# What a Response Regulator Asks of a Minibinder

Let me start with the two chains. The target was a response regulator from Panacibacter, possibly just one domain of it, from a family of signalling proteins typically switched by phosphorylation of an aspartate.

Target sequence: MSTNSRQVRSCLIDDDFIHQFGMKRMIQRYQPSEGVIEFSNGLDAINFFKTPHSDSEIPELIFLDINMPVMNGWEFMDEFVKIRSTIQKKIDIYILSSSTDSQDIQKAKSNPEITDYIVKPLTPDLLKNIFLSEKEKEQIH

The binder was a 77-residue minibinder.

Starting design: SVLEKIKDLSQEEWELLLMFLEYARRYLKGMGLTTEEQINYFVKMMKAGKAKPSSKTKLPKISKEEFIRRVKEMLAQ

Folding the sequences together gives this model.
């Protein structure tokens, strides 16, 4: 019996088009029929989440860069926490950053809305593991 | 040819193209996209105004002639 694995919709928030290309290619390998929602700054991203959407339009995964123009990743998280209760869907947020600064890592760990902090680059194997973990979470309850 | 699509790139655009191609080769090997397809994607993103250095981008410091030589080598592979 072939199982049709549950699809996990992803959102990329990063001003680096090279990283977005790489992430999109890796995601499409594991989820070829799913679109990927892309934003180049935190402001456009938060405005998307503030607008009403159907459950199927809301991503289960957010990959969030910290250093972006207009609204950075920490500022995005501040705004997201304010509206999180209006969103009925479980959303896991992974910080992607080039920084190994322990204060950045600790800041991420102190926010319960942040699932993990990943130092760039995100490898295909790590992305595969994140998707496997997300699919398992969707099935547990 | 794909070289005709990129012949008039600025120095900064050539630097960004090379960085893009090197990233794709290093981290995306086995993802099924040829160098030609990667360049076509880059041109598409440039036309859409999306192929820009990020706030974090450090472009390589090599001559435009060297960029062109490296891209031609990648296309021959």
């Amino acid at each position: 019996m072939s199982t049709n694995s549950r699809q996990v919709r992803s959102c990329l928030i990063d001003d680096d088009f090279i990283h977005q290309f790489g992430m999109k290619r890796m995601i499409q390998r594991y989820q070829p029929s799913e679109g990927v929602i892309e934003f180049s700054n935190g402001l456009d991203a938060i405005n998307f989440f503030k607008t009403p959407h159907s459950d199927s339009e809301i991503p289960e995964l957010i990959f969030l860069d910290i250093n972006m123009p207009v609204m950075n990743g920490w500022e995005f998280m501040d705004e997201f926490v304010k509206i999180r209760s209006t969103i009925q869907k479980k959303i896991d947020i992974y910080i992607l950053s080039s920084s190994t600064d322990s204060q950045d890592i600790q800041k991420a760990k102190s926010n319960p809305e942040i699932t993990d902090y990943i130092v760039k680059p995100l490898t295909p194997d790590l992305l595969k593991n994140i998707f496997l973990s997300e699919k398992e979470k969707e099935q547990i309850h | 040819s794909v070289l005709e699509k990129i012949k008039d790139l600025s120095q900064e655009e050539w630097e960004l193209l090379l960085m893009f191609l090197e990233y794709a080769r290093r981290y995306l090997k086995g993802m099924g996209l040829t160098t030609e397809e990667q360049i076509n994607y880059f041109v598409k993103m440039m036309k859409a105004g999306k192929a820009k250095p990020s706030s974090k981008t450090k472009l390589p410091k090599i001559s435009k002639e060297e960029f062109i030589r490296r891209v031609k080598e990648m296309l021959a592979q």

## The site

The target offered two kinds of surface. One was a helical face, largely greasy, with Phe17, Ile18, Phe21, Gly22 and Met26, edged by Arg25 and Arg29. The other was a set of loops, with acidic Asp15 and Asp16 on one side and Pro121 and Pro124 on another.

In the starting design, the binder's second helix laid Met19, Phe20 and Tyr23 against the greasy face, while Tyr27 reached Pro121. Leu28, Met31 and Leu33 followed in the next loop, Tyr41 and Phe42 came from the third helix, and a later loop brought Ser54, Ser55 and Lys56 to the acidic side.

All of this is computed, not measured: the structures are models, and each verdict on binding comes from how a structure prediction model scored the interface. Each round was compared with the running best, the best design up to that point.

## The helical face and the acidic loop

Round one paired Tyr23 to Leu with Lys56 to Arg. Predicted affinity class for the pair: compromised, by a large margin, so the running best stayed put. The binder's Tyr23 had rested on the target's Ile18 and Gly22, and Lys56 had formed salt bridges with Asp15 and Asp65 and a hydrogen bond to the backbone of Asn67. The variant's placement was too uncertain to read new contacts. Arg keeps the positive charge, so lost charge is probably not the explanation, and the two edits can't be separated.

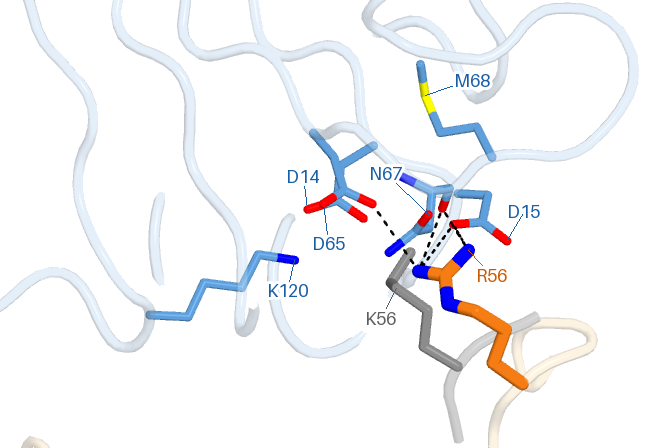
Lys56 to Arg, with the old side chain in gray, the new one in orange and the target's Asp14, Asp15, Asp65, Asn67, Met68 and Lys120 in blue. Throughout, dashed lines are the polar contacts of just the one model drawn; the description keeps to bonds found in a majority of the models.

Round two was a single edit, Tyr41 to Phe. Once that variant was considered, binding was expected to decrease greatly relative to the running best, which was kept. Tyr41, on the binder's third helix, had lain against the target's Phe21. Again the model gave no dependable placement. The edit removes only a hydroxyl, so that group presumably mattered, though no listed contact shows how.

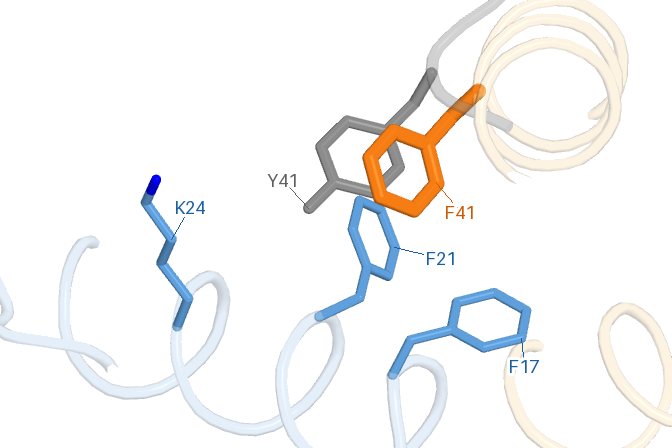
Tyr41 to Phe, beside the target's Phe17, Phe21 and Lys24.

Round three combined Phe20 to Asp with Ser54 to Gly. What the pair did to binding, by prediction, was weaken it severely, and the running best was unchanged. Phe20 had sat against the target's Phe17, Ile18 and Phe21, while Ser54 had touched Asp15 and Asp16. The new arrangement couldn't be trusted in detail. A charged Asp is likely a poor match for that greasy patch, but the Ser54 edit may have contributed.

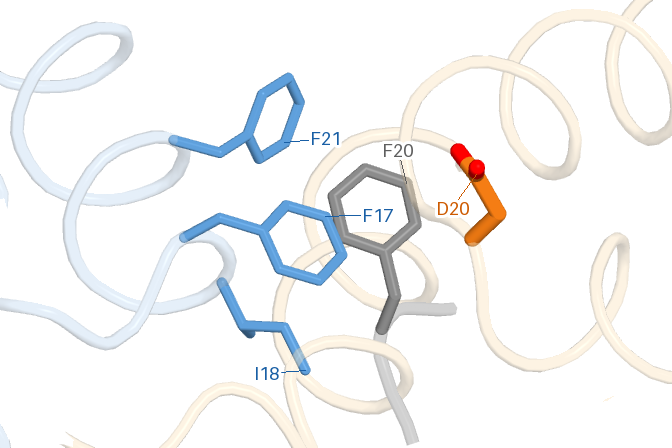
Phe20 to Asp, with the variant laid onto the earlier design's pose, near the target's Phe17, Ile18 and Phe21.

Round four brought Tyr23 to Trp and Gly32 to Glu. The pair was predicted likely to be detrimental to binding the target, relative to the running best, so it was set aside. Tyr23 had covered Ile18 and Gly22, while Gly32, in the loop after the second helix, had only grazed the target's Arg25. With no reliable pose for the variant, the contacts can't say which edit cost more.

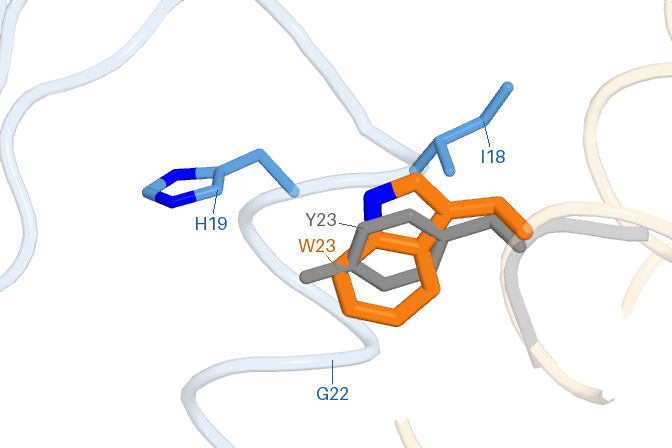
Tyr23 to Trp, with the target's Ile18, His19 and Gly22.

## The proline edge and the neighboring loops

Round five held Tyr27 to Ile and Thr57 to Gln. Predicted affinity class: improved, and this design became the running best. At the end of the binder's second helix, Ile27 kept the contact with the target's Pro121 that Tyr27 had made. Thr57 had made no steady contact, whereas Gln57 hydrogen-bonded to Asp16. That polar contact plausibly helped, but the edits arrived together and share the credit.

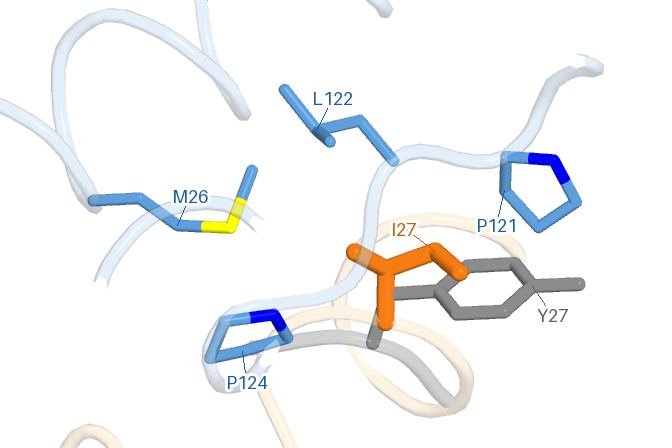
Tyr27 to Ile, with the target's Met26, Pro121, Leu122 and Pro124.

Round six was Lys50 to Leu alone. Binding was expected to fall far below the running best, which therefore stood. Lys50 sat in the loop after the third helix and had made only marginal contact with the target's Phe17. No trustworthy pose emerged for Leu50, and the contacts don't explain so large a loss.

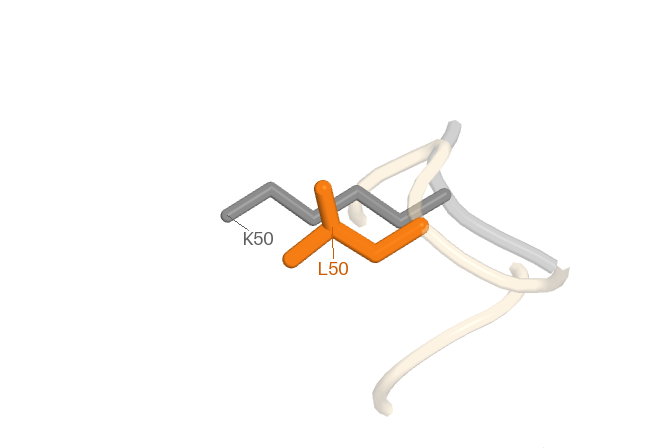
Lys50 to Leu, with the variant laid onto the earlier design's pose and no target residue close enough to be drawn.

Round seven was Leu33 to Phe. Its modelled effect was to weaken binding markedly, and the running best remained. Leu33 had touched the target's Phe21 and Arg25. Phe33 kept Arg25 and added Met26 and Arg29, but gave up Phe21, and the binder's Leu16 lost Phe17 as well. The larger ring may have fitted less well, despite touching more residues itself.

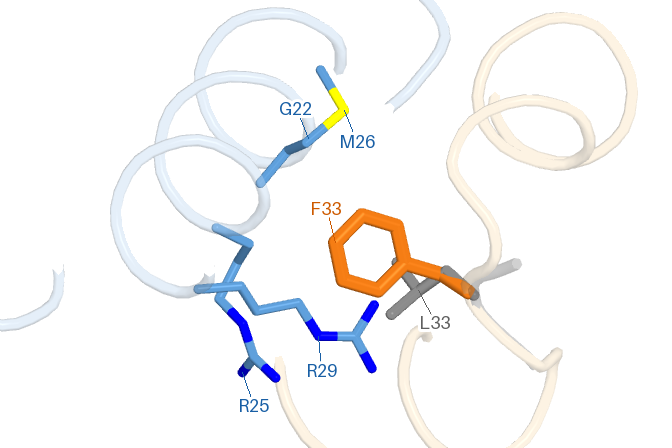
Leu33 to Phe, with the old binder laid onto the new pose, near the target's Gly22, Arg25, Met26 and Arg29.

Round eight joined Met31 to Glu with Lys56 to Ser. Together they were predicted likely to be detrimental to binding, and the running best held. Met31 had rested on the target's Met26, Arg29 and Pro124, with its backbone hydrogen-bonded to Arg25. Lys56 had bridged to Asp14, Asp15 and Asp65. In the variant the binder sat differently, and neither new residue held a steady contact. Glu is probably a weaker partner than Met for Met26 and Pro124, but Ser56 was also in play.

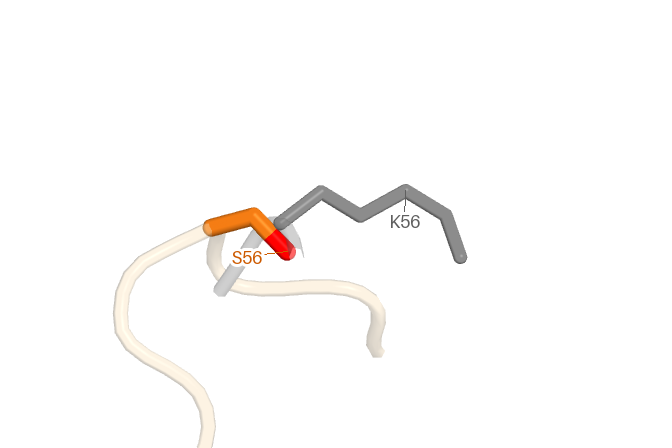
Lys56 to Ser, with the old binder laid onto the new pose and no target residue close enough to be drawn.

## The third helix and the first

Round nine changed Gln38 to Leu. Predicted affinity class: improved, and the running best now carried Leu38. On the binder's third helix, Gln38 had held no steady contact, while Leu38 settled against the target's Phe21. Leu28 lost its touch on Arg25 in the process. This was a single edit, so the gain belongs to it, and a greasy side chain beside Phe21 is the likely reason.

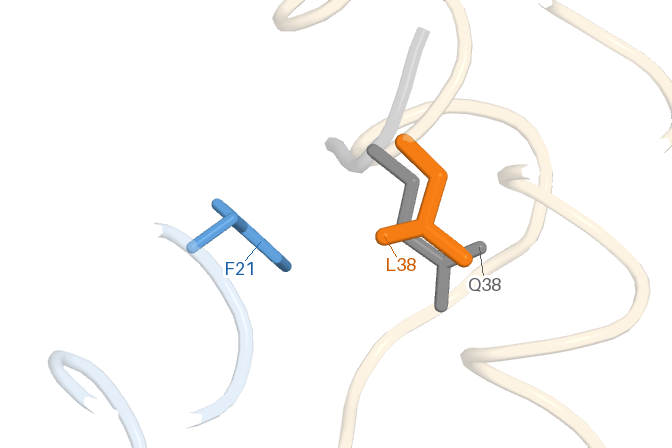
Gln38 to Leu, beside the target's Phe21.

Round ten was Val2 to Ile, on the binder's first helix. Binding was expected to stay about level with the running best, which was kept as it was. Neither side chain made a steady contact with the target, which fits the lack of effect.

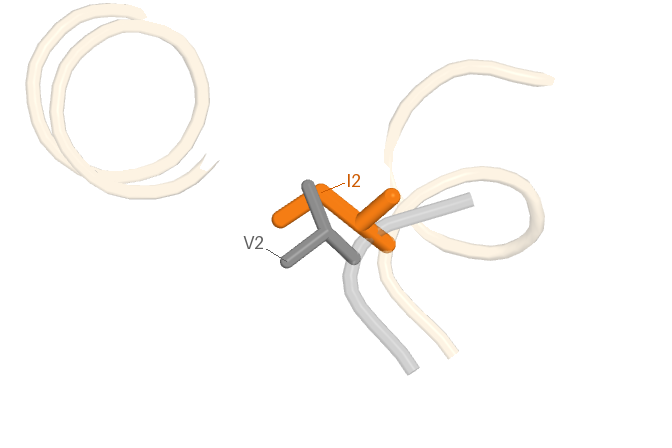
Val2 to Ile, with no target residue close enough to be drawn.

## The turn after the second helix

Round eleven was Leu28 to Phe. By prediction it weakened binding heavily, leaving the running best in place. Leu28 had covered the target's Phe21, Gly22 and Met26. Phe28 kept all three and added Arg25, while the neighboring Met31 lost Met26. The bulkier ring may have crowded this turn, but the contacts alone don't account for the size of the drop.

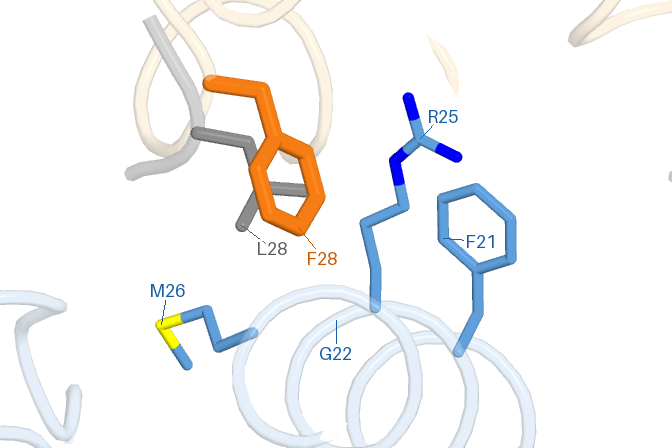
Leu28 to Phe, with the target's Phe21, Gly22, Arg25 and Met26.

Round twelve took Ile27 to Gly. It was predicted likely to be strongly detrimental to binding, so Ile27 stayed in the running best. Ile27 had rested on the target's Pro121, and Gly27 made no steady contact. Leu28 also let go of Met26, although the backbone of Met31 gained a hydrogen bond to Arg25. Glycine has no side chain to fill the space, which is the likely cause.

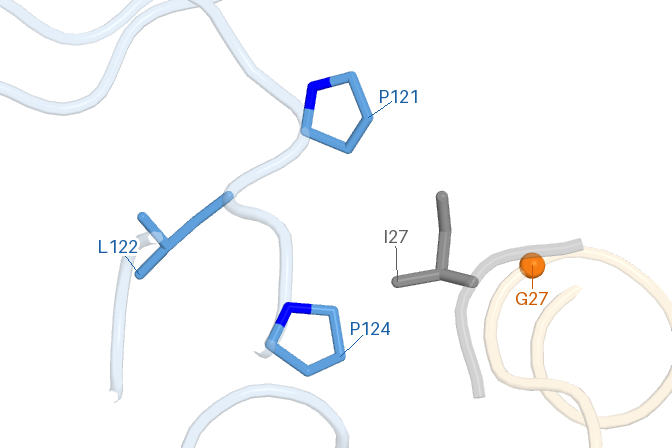
Ile27 to Gly, near the target's Pro121, Leu122 and Pro124.

Round thirteen combined Met31 to Gln with Gln57 to Asn. Predicted affinity class: compromised, with no change to the running best. Met31 had touched the target's Met26, Arg29 and Pro124. Gln31 lost all three, though its backbone hydrogen-bonded to Arg25. Asn57 kept the hydrogen bond to Asp16, but Ser55 lost one to Asp15. Swapping a greasy side chain for a polar one at 31 is a plausible cause, not an isolated one.

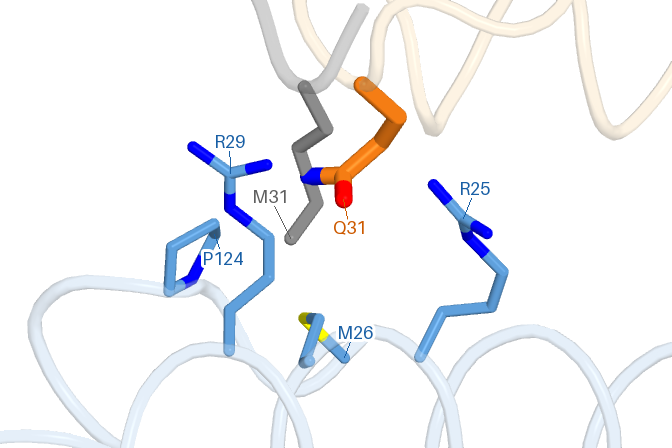
Met31 to Gln, with the target's Arg25, Met26, Arg29 and Pro124.

Round fourteen put Leu33 to Trp together with Ala51 to Arg. Binding was expected to decrease greatly relative to the running best, which survived intact. Trp33 kept the target's Arg25 but lost Phe21. Ala51 had sat against Phe17, and Arg51 hardly reached it. Elsewhere Met19 lost Ile18, and Ser54 lost Asp15 and Asp16. Two much larger side chains probably disturbed the fit, in shares that can't be told apart.

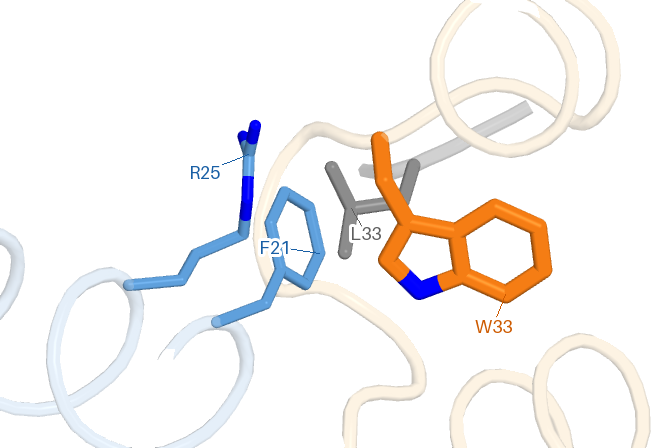
Leu33 to Trp, with the target's Phe21 and Arg25.

## The helical face and the acidic loop, revisited

Round fifteen paired Tyr23 to Trp with Gln57 to Met. What this did to binding, by prediction, was weaken it greatly, and the running best stayed. This time the pose was readable: Trp23 held the target's Ile18 and Gly22 and added His19. Met57 swapped the hydrogen bond to Asp16 for contact with Ile18. Losing that polar partner may have hurt, but Trp23 can't be cleared.

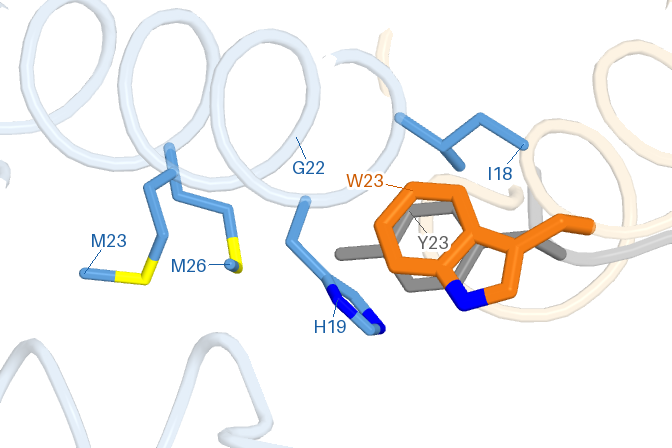
Tyr23 to Trp, with the target's Ile18, His19, Gly22, Met23 and Met26.

Round sixteen joined Phe20 to Leu with Lys56 to Ser. The pair was predicted likely to be detrimental to binding, and was not kept. Phe20 had covered the target's Ile18 and Phe21, and Lys56 had bridged to three aspartates. The binder shifted, and neither Leu20 nor Ser56 made a steady contact. Leu is greasy but smaller than Phe, which may have left the patch underfilled.

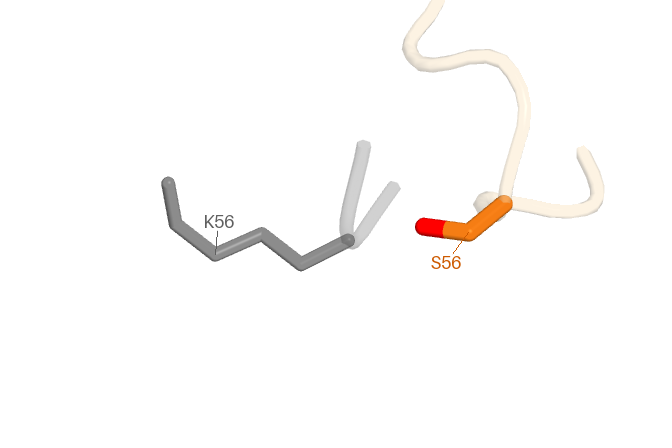
Lys56 to Ser, with the old binder laid onto the new pose and no target residue close enough to be drawn.

Round seventeen was Met46 to Arg with Lys56 to Ser. Predicted affinity class: improved, and this pair entered the running best. Residue 46, on the binder's third helix, had no steady contact before or after. Ser56 gave up the salt bridges to Asp14, Asp15 and Asp65, along with an unfavorable closeness to the target's Lys120, and only brushed Asn67 and Ser98. The contacts don't explain the gain, and neither edit can claim it.

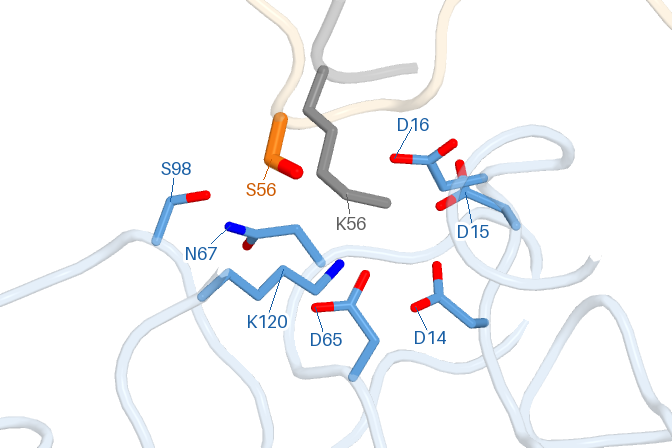
Lys56 to Ser, with the target's Asp14, Asp15, Asp16, Asp65, Asn67, Ser98 and Lys120.

Round eighteen was Ile27 to Val. Binding was expected to stay about level with the running best, which kept Ile27. Val27 held on to the target's Pro121 but lost Met26. Val is only slightly smaller and just as greasy, which probably explains the small effect.

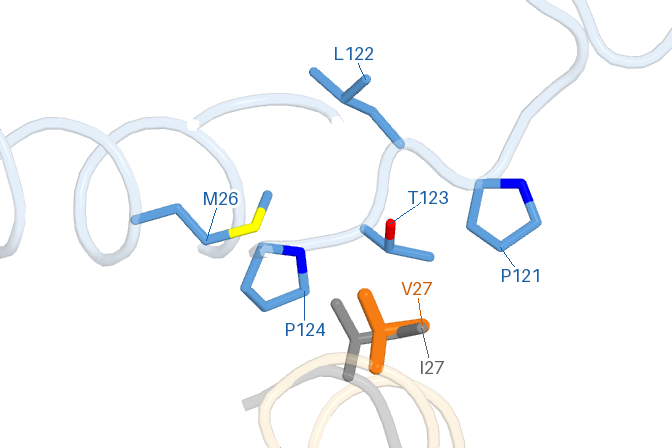
Ile27 to Val, near the target's Met26, Pro121, Leu122, Thr123 and Pro124.

## What this target wants from a binder

The overall best was the design from round seventeen, predicted to bind far better than the start. It carried Ile27, Leu38, Arg46, Ser56 and Gln57.

Final design: SVLEKIKDLSQEEWELLLMFLEYARRILKGMGLTTEELINYFVKMRKAGKAKPSSSQKLPKISKEEFIRRVKEMLAQ

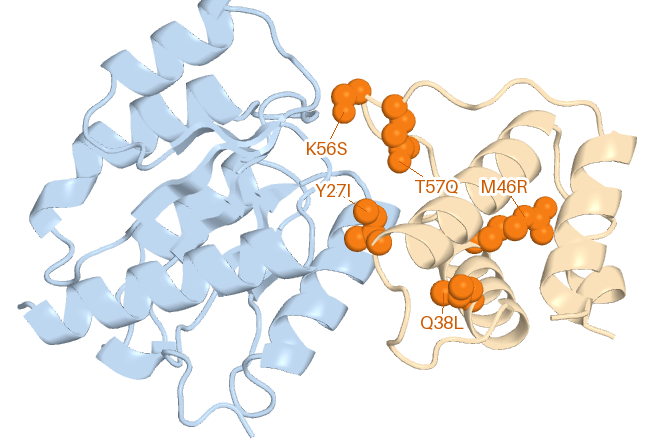
The whole final complex, with the target in pale blue, the binder in pale orange and the side chains that differ from the start as orange spheres.

The predictions favor a greasy core on the target's helical face. Leu38 beside Phe21 had the clearest support, since it was tested alone. Leu28 and Leu33 looked better left as Leu: Phe alone was costly at each. Position 27 wanted a branched greasy side chain, with Ile and Val about equal and Gly poor. Phe20 and Met31 also looked worth keeping, though their replacements were only tried in company.

Aromatic residues were not interchangeable. Tyr41 seemed to need its hydroxyl. Tyr23 outlasted Leu and Trp, but always with a second edit present.

On the acidic side, the predictions favor small or polar residues: Ser54, Ser55 with its backbone hydrogen bond to Asp15, and Gln57 facing Asp16. Position 56 remains open, because Ser appeared in both weaker and stronger designs. Lys50 was best left alone, for reasons the contacts don't show.

What to avoid, on these predictions, is a charge placed in the greasy patch, extra bulk in the turn after the second helix, and the assumption that more contacts mean tighter binding. Whether any of these designs truly binds is still unknown.